User: The target is a ribosomal subunit interface protein from Bacilli: MIKYSIRGENIEVTEAIREYVETKLSKVEKYFNEEQELDTRVNLKVYREKTAKVEVTILIDSITLRAEDVSQDMYGSIDLVVDKIERQIRKNKTKIAKKYREKFQQVKFSQQNLRLSQMKKQ
The starting binder is a nanobody: QVQLVESGGGSVQAGGSLRLSCAASGNTYSISAMGWFRQAPGKEREGVAALNTSDGSTYYADSVKGRFTVSLDNAKNTVYLQMNSLKPEDTALYYCAAMVYFGRPLLLKPKFRDYWGQGTQVTVSA

This is the structural model for those sequences.
Amino acid sequence: MIKYSIRGENIEVTEAIREYVETKLSKVEKYFNEEQELDTRVNLKVYREKTAKVEVTILIDSITLRAEDVSQDMYGSIDLVVDKIERQIRKNKTKIAKKYREKFQQVKFSQQNLRLSQMKKQ
Amino acid sequence: QVQLVESGGGSVQAGGSLRLSCAASGNTYSISAMGWFRQAPGKEREGVAALNTSDGSTYYADSVKGRFTVSLDNAKNTVYLQMNSLKPEDTALYYCAAMVYFGRPLLLKPKFRDYWGQGTQVTVSA
């Protein structure tokens, strides 16, 4: 499902912020099958003036979803970035489903496309 | 690593005042937010007051606004909670907590804290 790579540029990735990132991003799993792997890179940075940057990149079936935010509020920026990613998923729902079908041609033939029909109803 | 030690708890009658202190030690430069939480018997821990250590912004639960004041003494790495007009409902174990990174959505929520103190008891009798 989601494969996390969370790193900080010159900052500590605390247990609290790791849990927060994972909790917030886990909400996007509802748009995908359990068999789909979402390679998810999270980059966190704090500048000297206490400005925080959050950058999230998700690679799924050769589709890239990316969002970032810069603010004085690290956790608020995580919320905003996750919202941006969720919007991109909804806007690209058909494209994502198409790439998933192309990847699983032989298995889909055996399964009569039931799974993909259920994804499109959502 | 950061350690937080609360003090100043005790017993008072309703309408009285108390001042809690939370002394922070260790790598205190890493702290961007500090605050106070409380837990009454049989209840969940709840946020009371918090502040941003960089700009001094303060935040309060609705139940304590106008009665409680949170403040920071940077020279002593100590956060205070001045509690005025105390009510029996304020009886609880009060905890100091700290966050490495600032997070407005989390300031009064007990989840996702990086550090906790061990707590100090406040008892307000009718």
């Amino acid at each position: 499902m989601i494969k996390y790579s969370i790193r900080g540029e010159n900052i500590e990735v605390t247990e609290a912020i790791r849990e927060y990132v994972e909790t917030k991003l886990s909400k996007v799993e509802k748009y995908f099958n359990e068999e789909q792997e979402l390679d998810t890179r999270v980059n966190l940075k704090v500048y000297r003036e206490k400005t925080a940057k959050v950058e999230v990149t998700i690679l799924i079936d050769s589709i890239t979803l990316r969002a970032e935010d810069v603010s004085q509020d690290m956790y608020g920026s995580i919320d905003l970035v996750v919202d941006k990613i969720e919007r991109q998923i909804r806007k690209n729902k058909t494209k994502i489903a198409k790439k998933y079908r192309e990847k699983f041609q032989q298995v889909k033939f055996s399964q009569q496309n039931l799974r993909l029909s259920q994804m499109k109803k959502q | 690593q950061v350690q937080l030690v609360e003090s100043g708890g005790g017993s008072v009658q309703a309408g009285g005042s108390l001042r809690l202190s939370c002394a922070a030690s260790g790598n205190t430069y890493s702290i961007s937010a500090m605050g106070w939480f409380r837990q009454a018997p049989g209840k969940e821990r709840e946020g009371v007051a918090a502040l941003n250590t960089s700009d001094g912004s303060t935040y309060y639960a609705d139940s304590v606004k106008g009665r409680f004041t949170v403040s920071l003494d940077n020279a002593k790495n100590t956060v205070y909670l001045q509690m005025n007009s105390l009510k029996p409902e304020d009886t609880a174990l009060y905890y100091c907590a700290a966050m490495v990174y600032f997070g407005r959505p989390l300031l009064l929520k007990p989840k996702f804290r990086d550090y906790w103190g061990q707590g100090t008891q406040v008892t307000v009798s009718a």
Where do they meet?

Reply: The site spans target helix residues A16, I17, E19, Y20, M74 and Y75, strand residue V46, and loop residues I11, E12, T14, Q72 and D73. The nanobody binds mainly through CDR3. Numbering is sequential along each chain, not an antibody scheme. All structures and binding outcomes here are computed predictions, not measurements.

User: Is the Y29F/L106Y mutant a downgrade from the starting design?

Reply: Yes, a large predicted downgrade. Binder Y29 in CDR1 only grazes target K50, while L106 in CDR3 packs against target Y20 and Y75. The mutant has no reliable pose, and the two edits' effects cannot be separated.

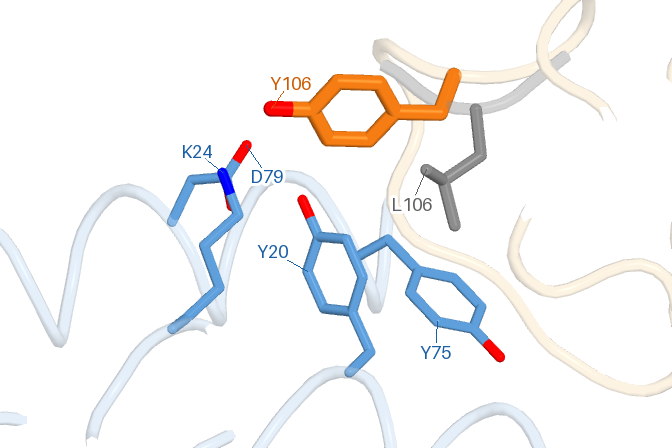
L106Y overlaid on the earlier pose near target Y20 and Y75, with the old side chain gray, the new one orange and target residues blue. Dashes in these pictures mark polar contacts in a single prediction; the text goes by what most predictions agree on, which may be fewer bonds.

User: How does G103M/R104H compare in affinity?

Reply: It is predicted to fall far short. In CDR3, G103 brushes target D73 and Y75, and R104's backbone hydrogen-bonds to D73. No dependable pose remains. Replacing glycine may strain the loop, though either edit could be responsible.

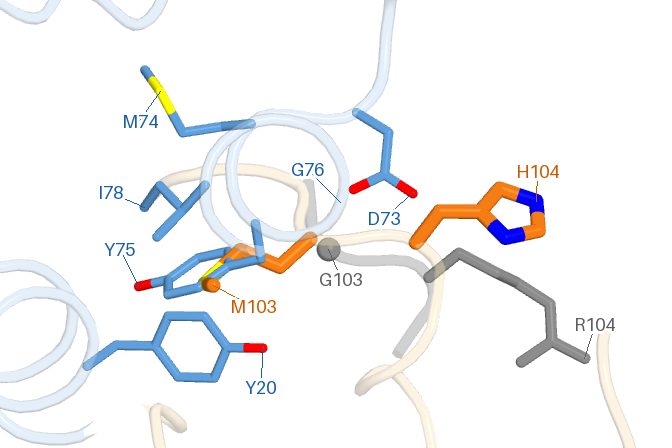
G103M/R104H overlaid on the earlier pose near target D73 and Y75.

User: Is the D114E mutant a stronger binder?

Reply: No, it is predicted to be much weaker. Binder D114 in CDR3 packs against target T14 and hydrogen-bonds to it. Glutamate keeps the charge but yields no convincing pose, suggesting that this contact needs aspartate's shorter reach.

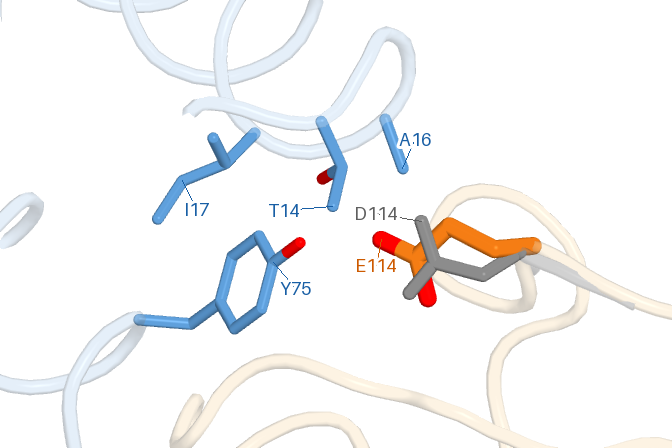
D114E overlaid on the earlier pose near target T14.

User: Claim: F112R binds better than the best design so far. Agree or disagree?

Reply: Disagree; modelled binding is far worse. Binder F112 in CDR3 lies against target E19 and Y20. Arginine could in principle pair with E19, but the mutant docks unreliably. This helix face probably needs the ring's flat, nonpolar surface.

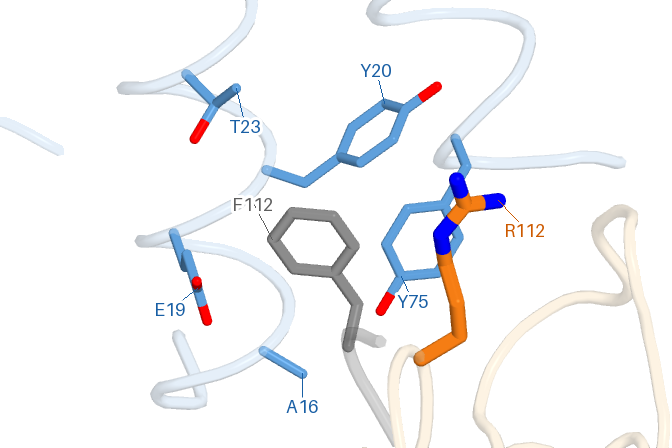
F112R near target E19 and Y20.

User: Does S54E/Y101S raise, lower or preserve binding?

Reply: It lowers predicted binding sharply, leaving no trustworthy pose. Binder S54 in CDR2 only skims target K50. Y101 in CDR3 nestles among target I11, I17, V46 and M74 and hydrogen-bonds to E12's backbone. Serine would leave that hydrophobic pocket largely empty, although S54E may also contribute.

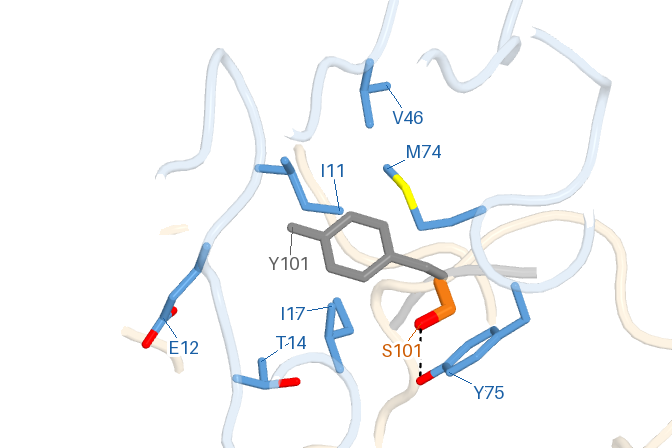
Y101S near target I11, E12, I17, V46 and M74.

User: Could Y29F/D114G give a tighter hold?

Reply: No, the predicted hold is far looser, with no settled pose. Binder Y29 has little contact to lose, whereas glycine removes the D114 side chain that meets target T14. That loss is a plausible cause, but it is not isolated here.

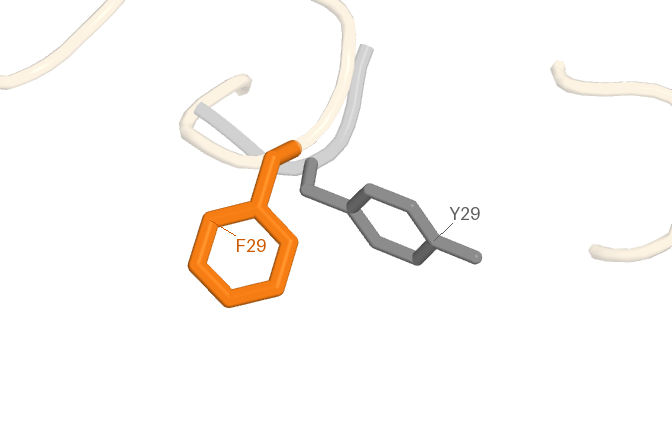
Y29F overlaid on the earlier pose, with no target residue close enough to draw.

User: Should M99A/R113Y count as a downgrade?

Reply: Yes, a steep one in the predictions. In CDR3, M99 rests on target Y75 and R113 lightly touches target A16. The mutant's placement is uncertain. Alanine may be too short to cover Y75, or the new tyrosine may disturb the loop.

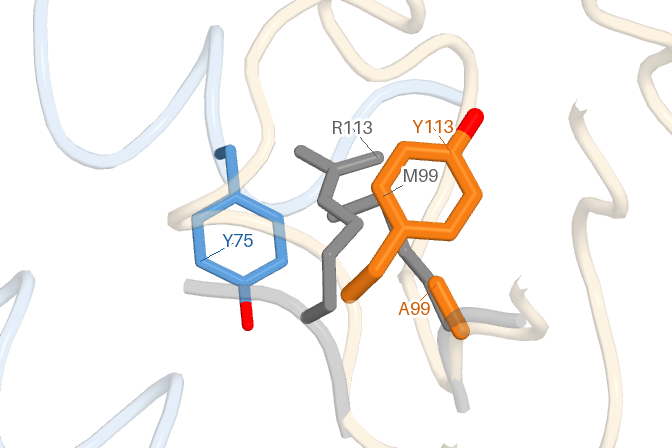
M99A/R113Y overlaid on the earlier pose near target Y75.

User: How does Y101W compare with the best design so far?

Reply: Its predicted affinity falls well short, and no credible pose emerges. Tryptophan is bulkier than tyrosine and lacks its hydroxyl. Together with the serine mutant, this suggests that the pocket by target I11 and I17 requires a particular fit.

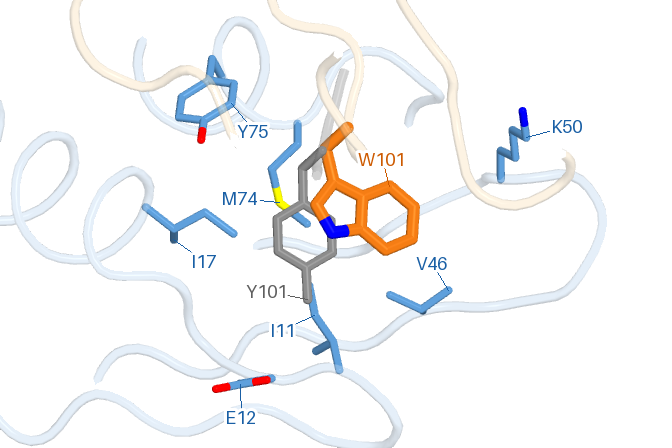
Y101W near target I11, I17, V46 and M74.

User: Is L106Y alone a stronger binder?

Reply: No, it is predicted to be far weaker. Tyrosine still packs against target Y20 and Y75 and adds a hydrogen bond to Y20. Binder Y29 and S54 gain contacts with target K50, and V100 with I11. However, binder M99 loses target Y75, and P105 loses Y75 and G76. The larger ring may shift the loop, so a new hydrogen bond need not mean a better fit.

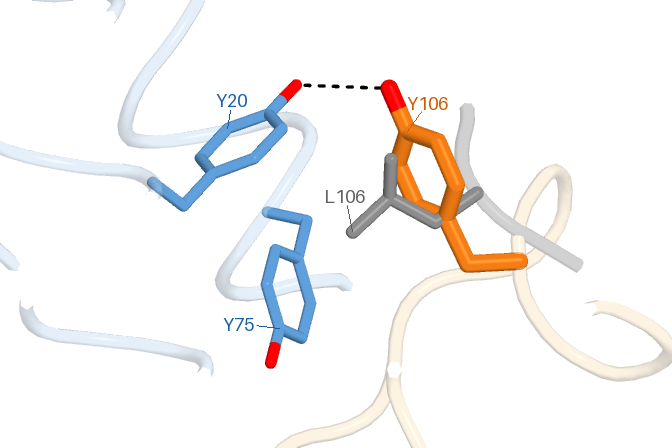
L106Y near target Y20 and Y75.

User: Claim: L106P is a better binder. Agree or disagree?

Reply: Disagree; it is computed to bind far worse, without a reliable pose. Proline lacks leucine's reach toward target Y20 and Y75, and may overconstrain the backbone directly after binder P105.

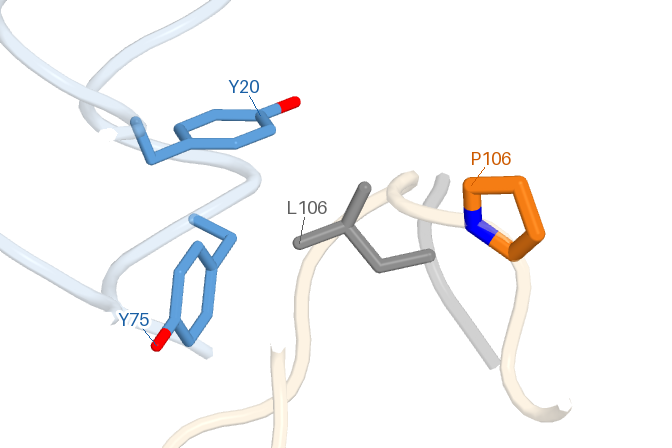
L106P near target Y20 and Y75.

User: Does G103I raise, lower or preserve binding?

Reply: It greatly lowers predicted binding. Glycine's light contacts with target D73 and Y75 give way to an uncertain pose. As with the methionine mutant, a bulky residue may crowd or distort the stretch where binder F102 and R104 make backbone hydrogen bonds to the target.

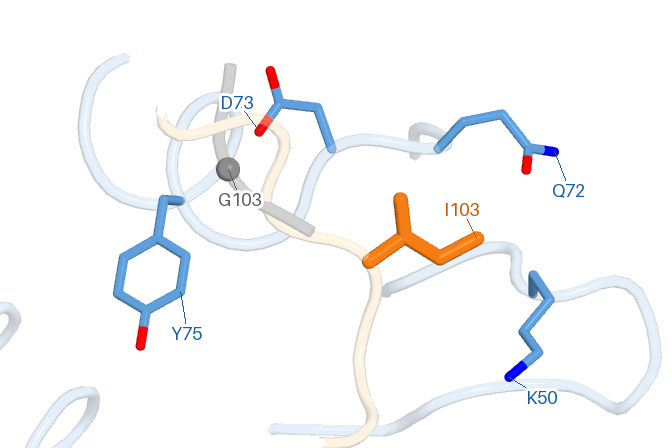
G103I overlaid on the earlier pose near target D73 and Y75.

User: Could S30R/S32A tighten the hold?

Reply: Yes, the predicted hold is tighter, making this the best design so far. In CDR1, S30 has no lasting target contact, but R30 forms a salt bridge with target E12. A32 gives up serine's faint contact with target K50. The new charge pair is the likely benefit, though neither edit is tested alone. Both carry forward.

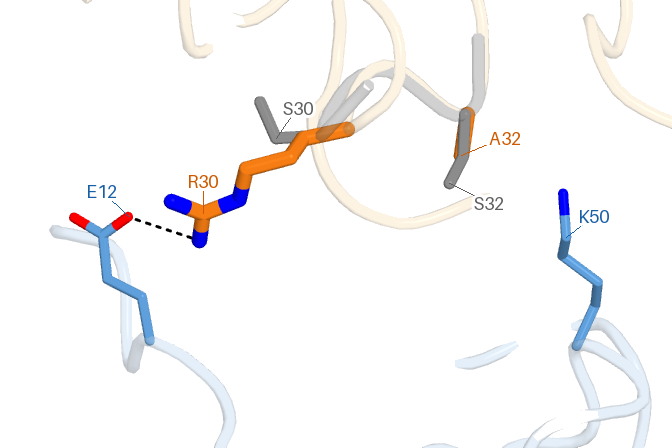
S30R/S32A near target E12 and K50.

User: Is adding L106W a downgrade?

Reply: Yes, a predicted downgrade. Tryptophan keeps the packing against target Y20 and Y75 and hydrogen-bonds to Y20. Binder F112 gains contact with Y75, while P105 loses Y75 and G76. As with tyrosine, the ring seems to rearrange its neighbours, suggesting that leucine fits better. L106 stays.

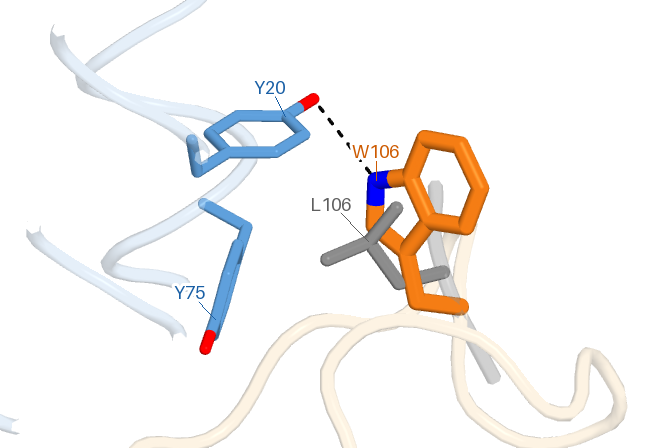
L106W near target Y20 and Y75.

User: How does R30I/Y101F compare with the best design so far?

Reply: It falls far short in predicted affinity and has no dependable pose. Isoleucine cannot form the salt bridge with target E12, and phenylalanine lacks the hydroxyl that presumably bonds to E12's backbone. Both polar links to E12 are affected, so neither edit can take the blame alone.

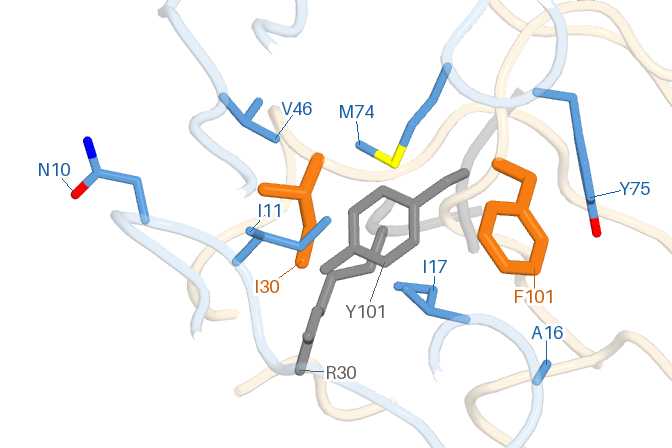
R30I/Y101F near target I11, I17, V46 and M74.

User: Is the P105E mutant a stronger binder?

Reply: Yes, it is predicted to be stronger, and the edit is kept. Binder P105 in CDR3 packs against target Y75 and G76, whereas glutamate makes no persistent target contact. The contacts do not explain the gain; removing proline might let the loop relax. It also suggests that losing P105's packing is not, by itself, what hurts L106Y and L106W.

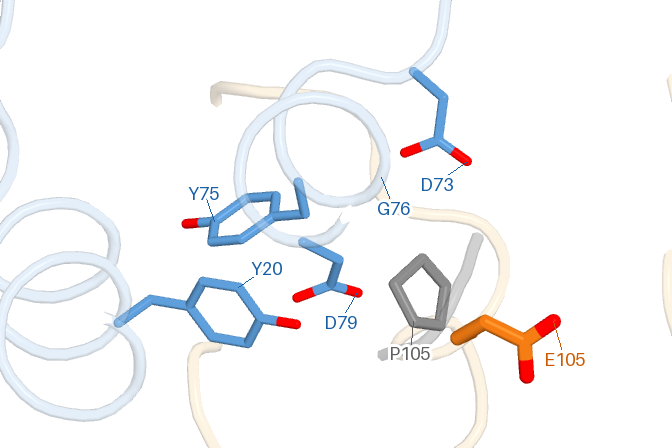
P105E near target Y75 and G76.

User: Which design is best overall?

Reply: The S30R/S32A/P105E design, predicted to bind far better than the start, with a confidently modelled interface: QVQLVESGGGSVQAGGSLRLSCAASGNTYRIAAMGWFRQAPGKEREGVAALNTSDGSTYYADSVKGRFTVSLDNAKNTVYLQMNSLKPEDTALYYCAAMVYFGRELLLKPKFRDYWGQGTQVTVSA

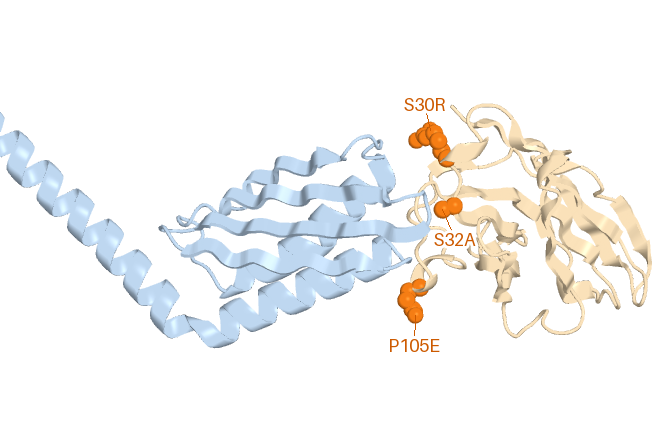
The final complex, with the target pale blue, the binder pale orange and side chains that differ from the start as orange spheres.

User: What does this target want from a binder?

Reply: The predictions favor keeping the CDR3 core: Y101 in the pocket of target I11, I17, V46 and M74, leucine at 106 against target Y20 and Y75, F112 on the helix at A16, E19 and Y20, and the short D114 at T14. Binder M99 and V100 add packing, while F102 and R104 make backbone hydrogen bonds along target D73 to Y75.

Around that core, they favor positive side chains facing the target's acids: R30 at E12 and, in the final model, the unedited K111 at E19. Glutamate is preferred to proline at binder position 105. They disfavor bulk at 103, aromatics or proline at 106, tryptophan at 101, arginine at 112 and a longer acid at 114.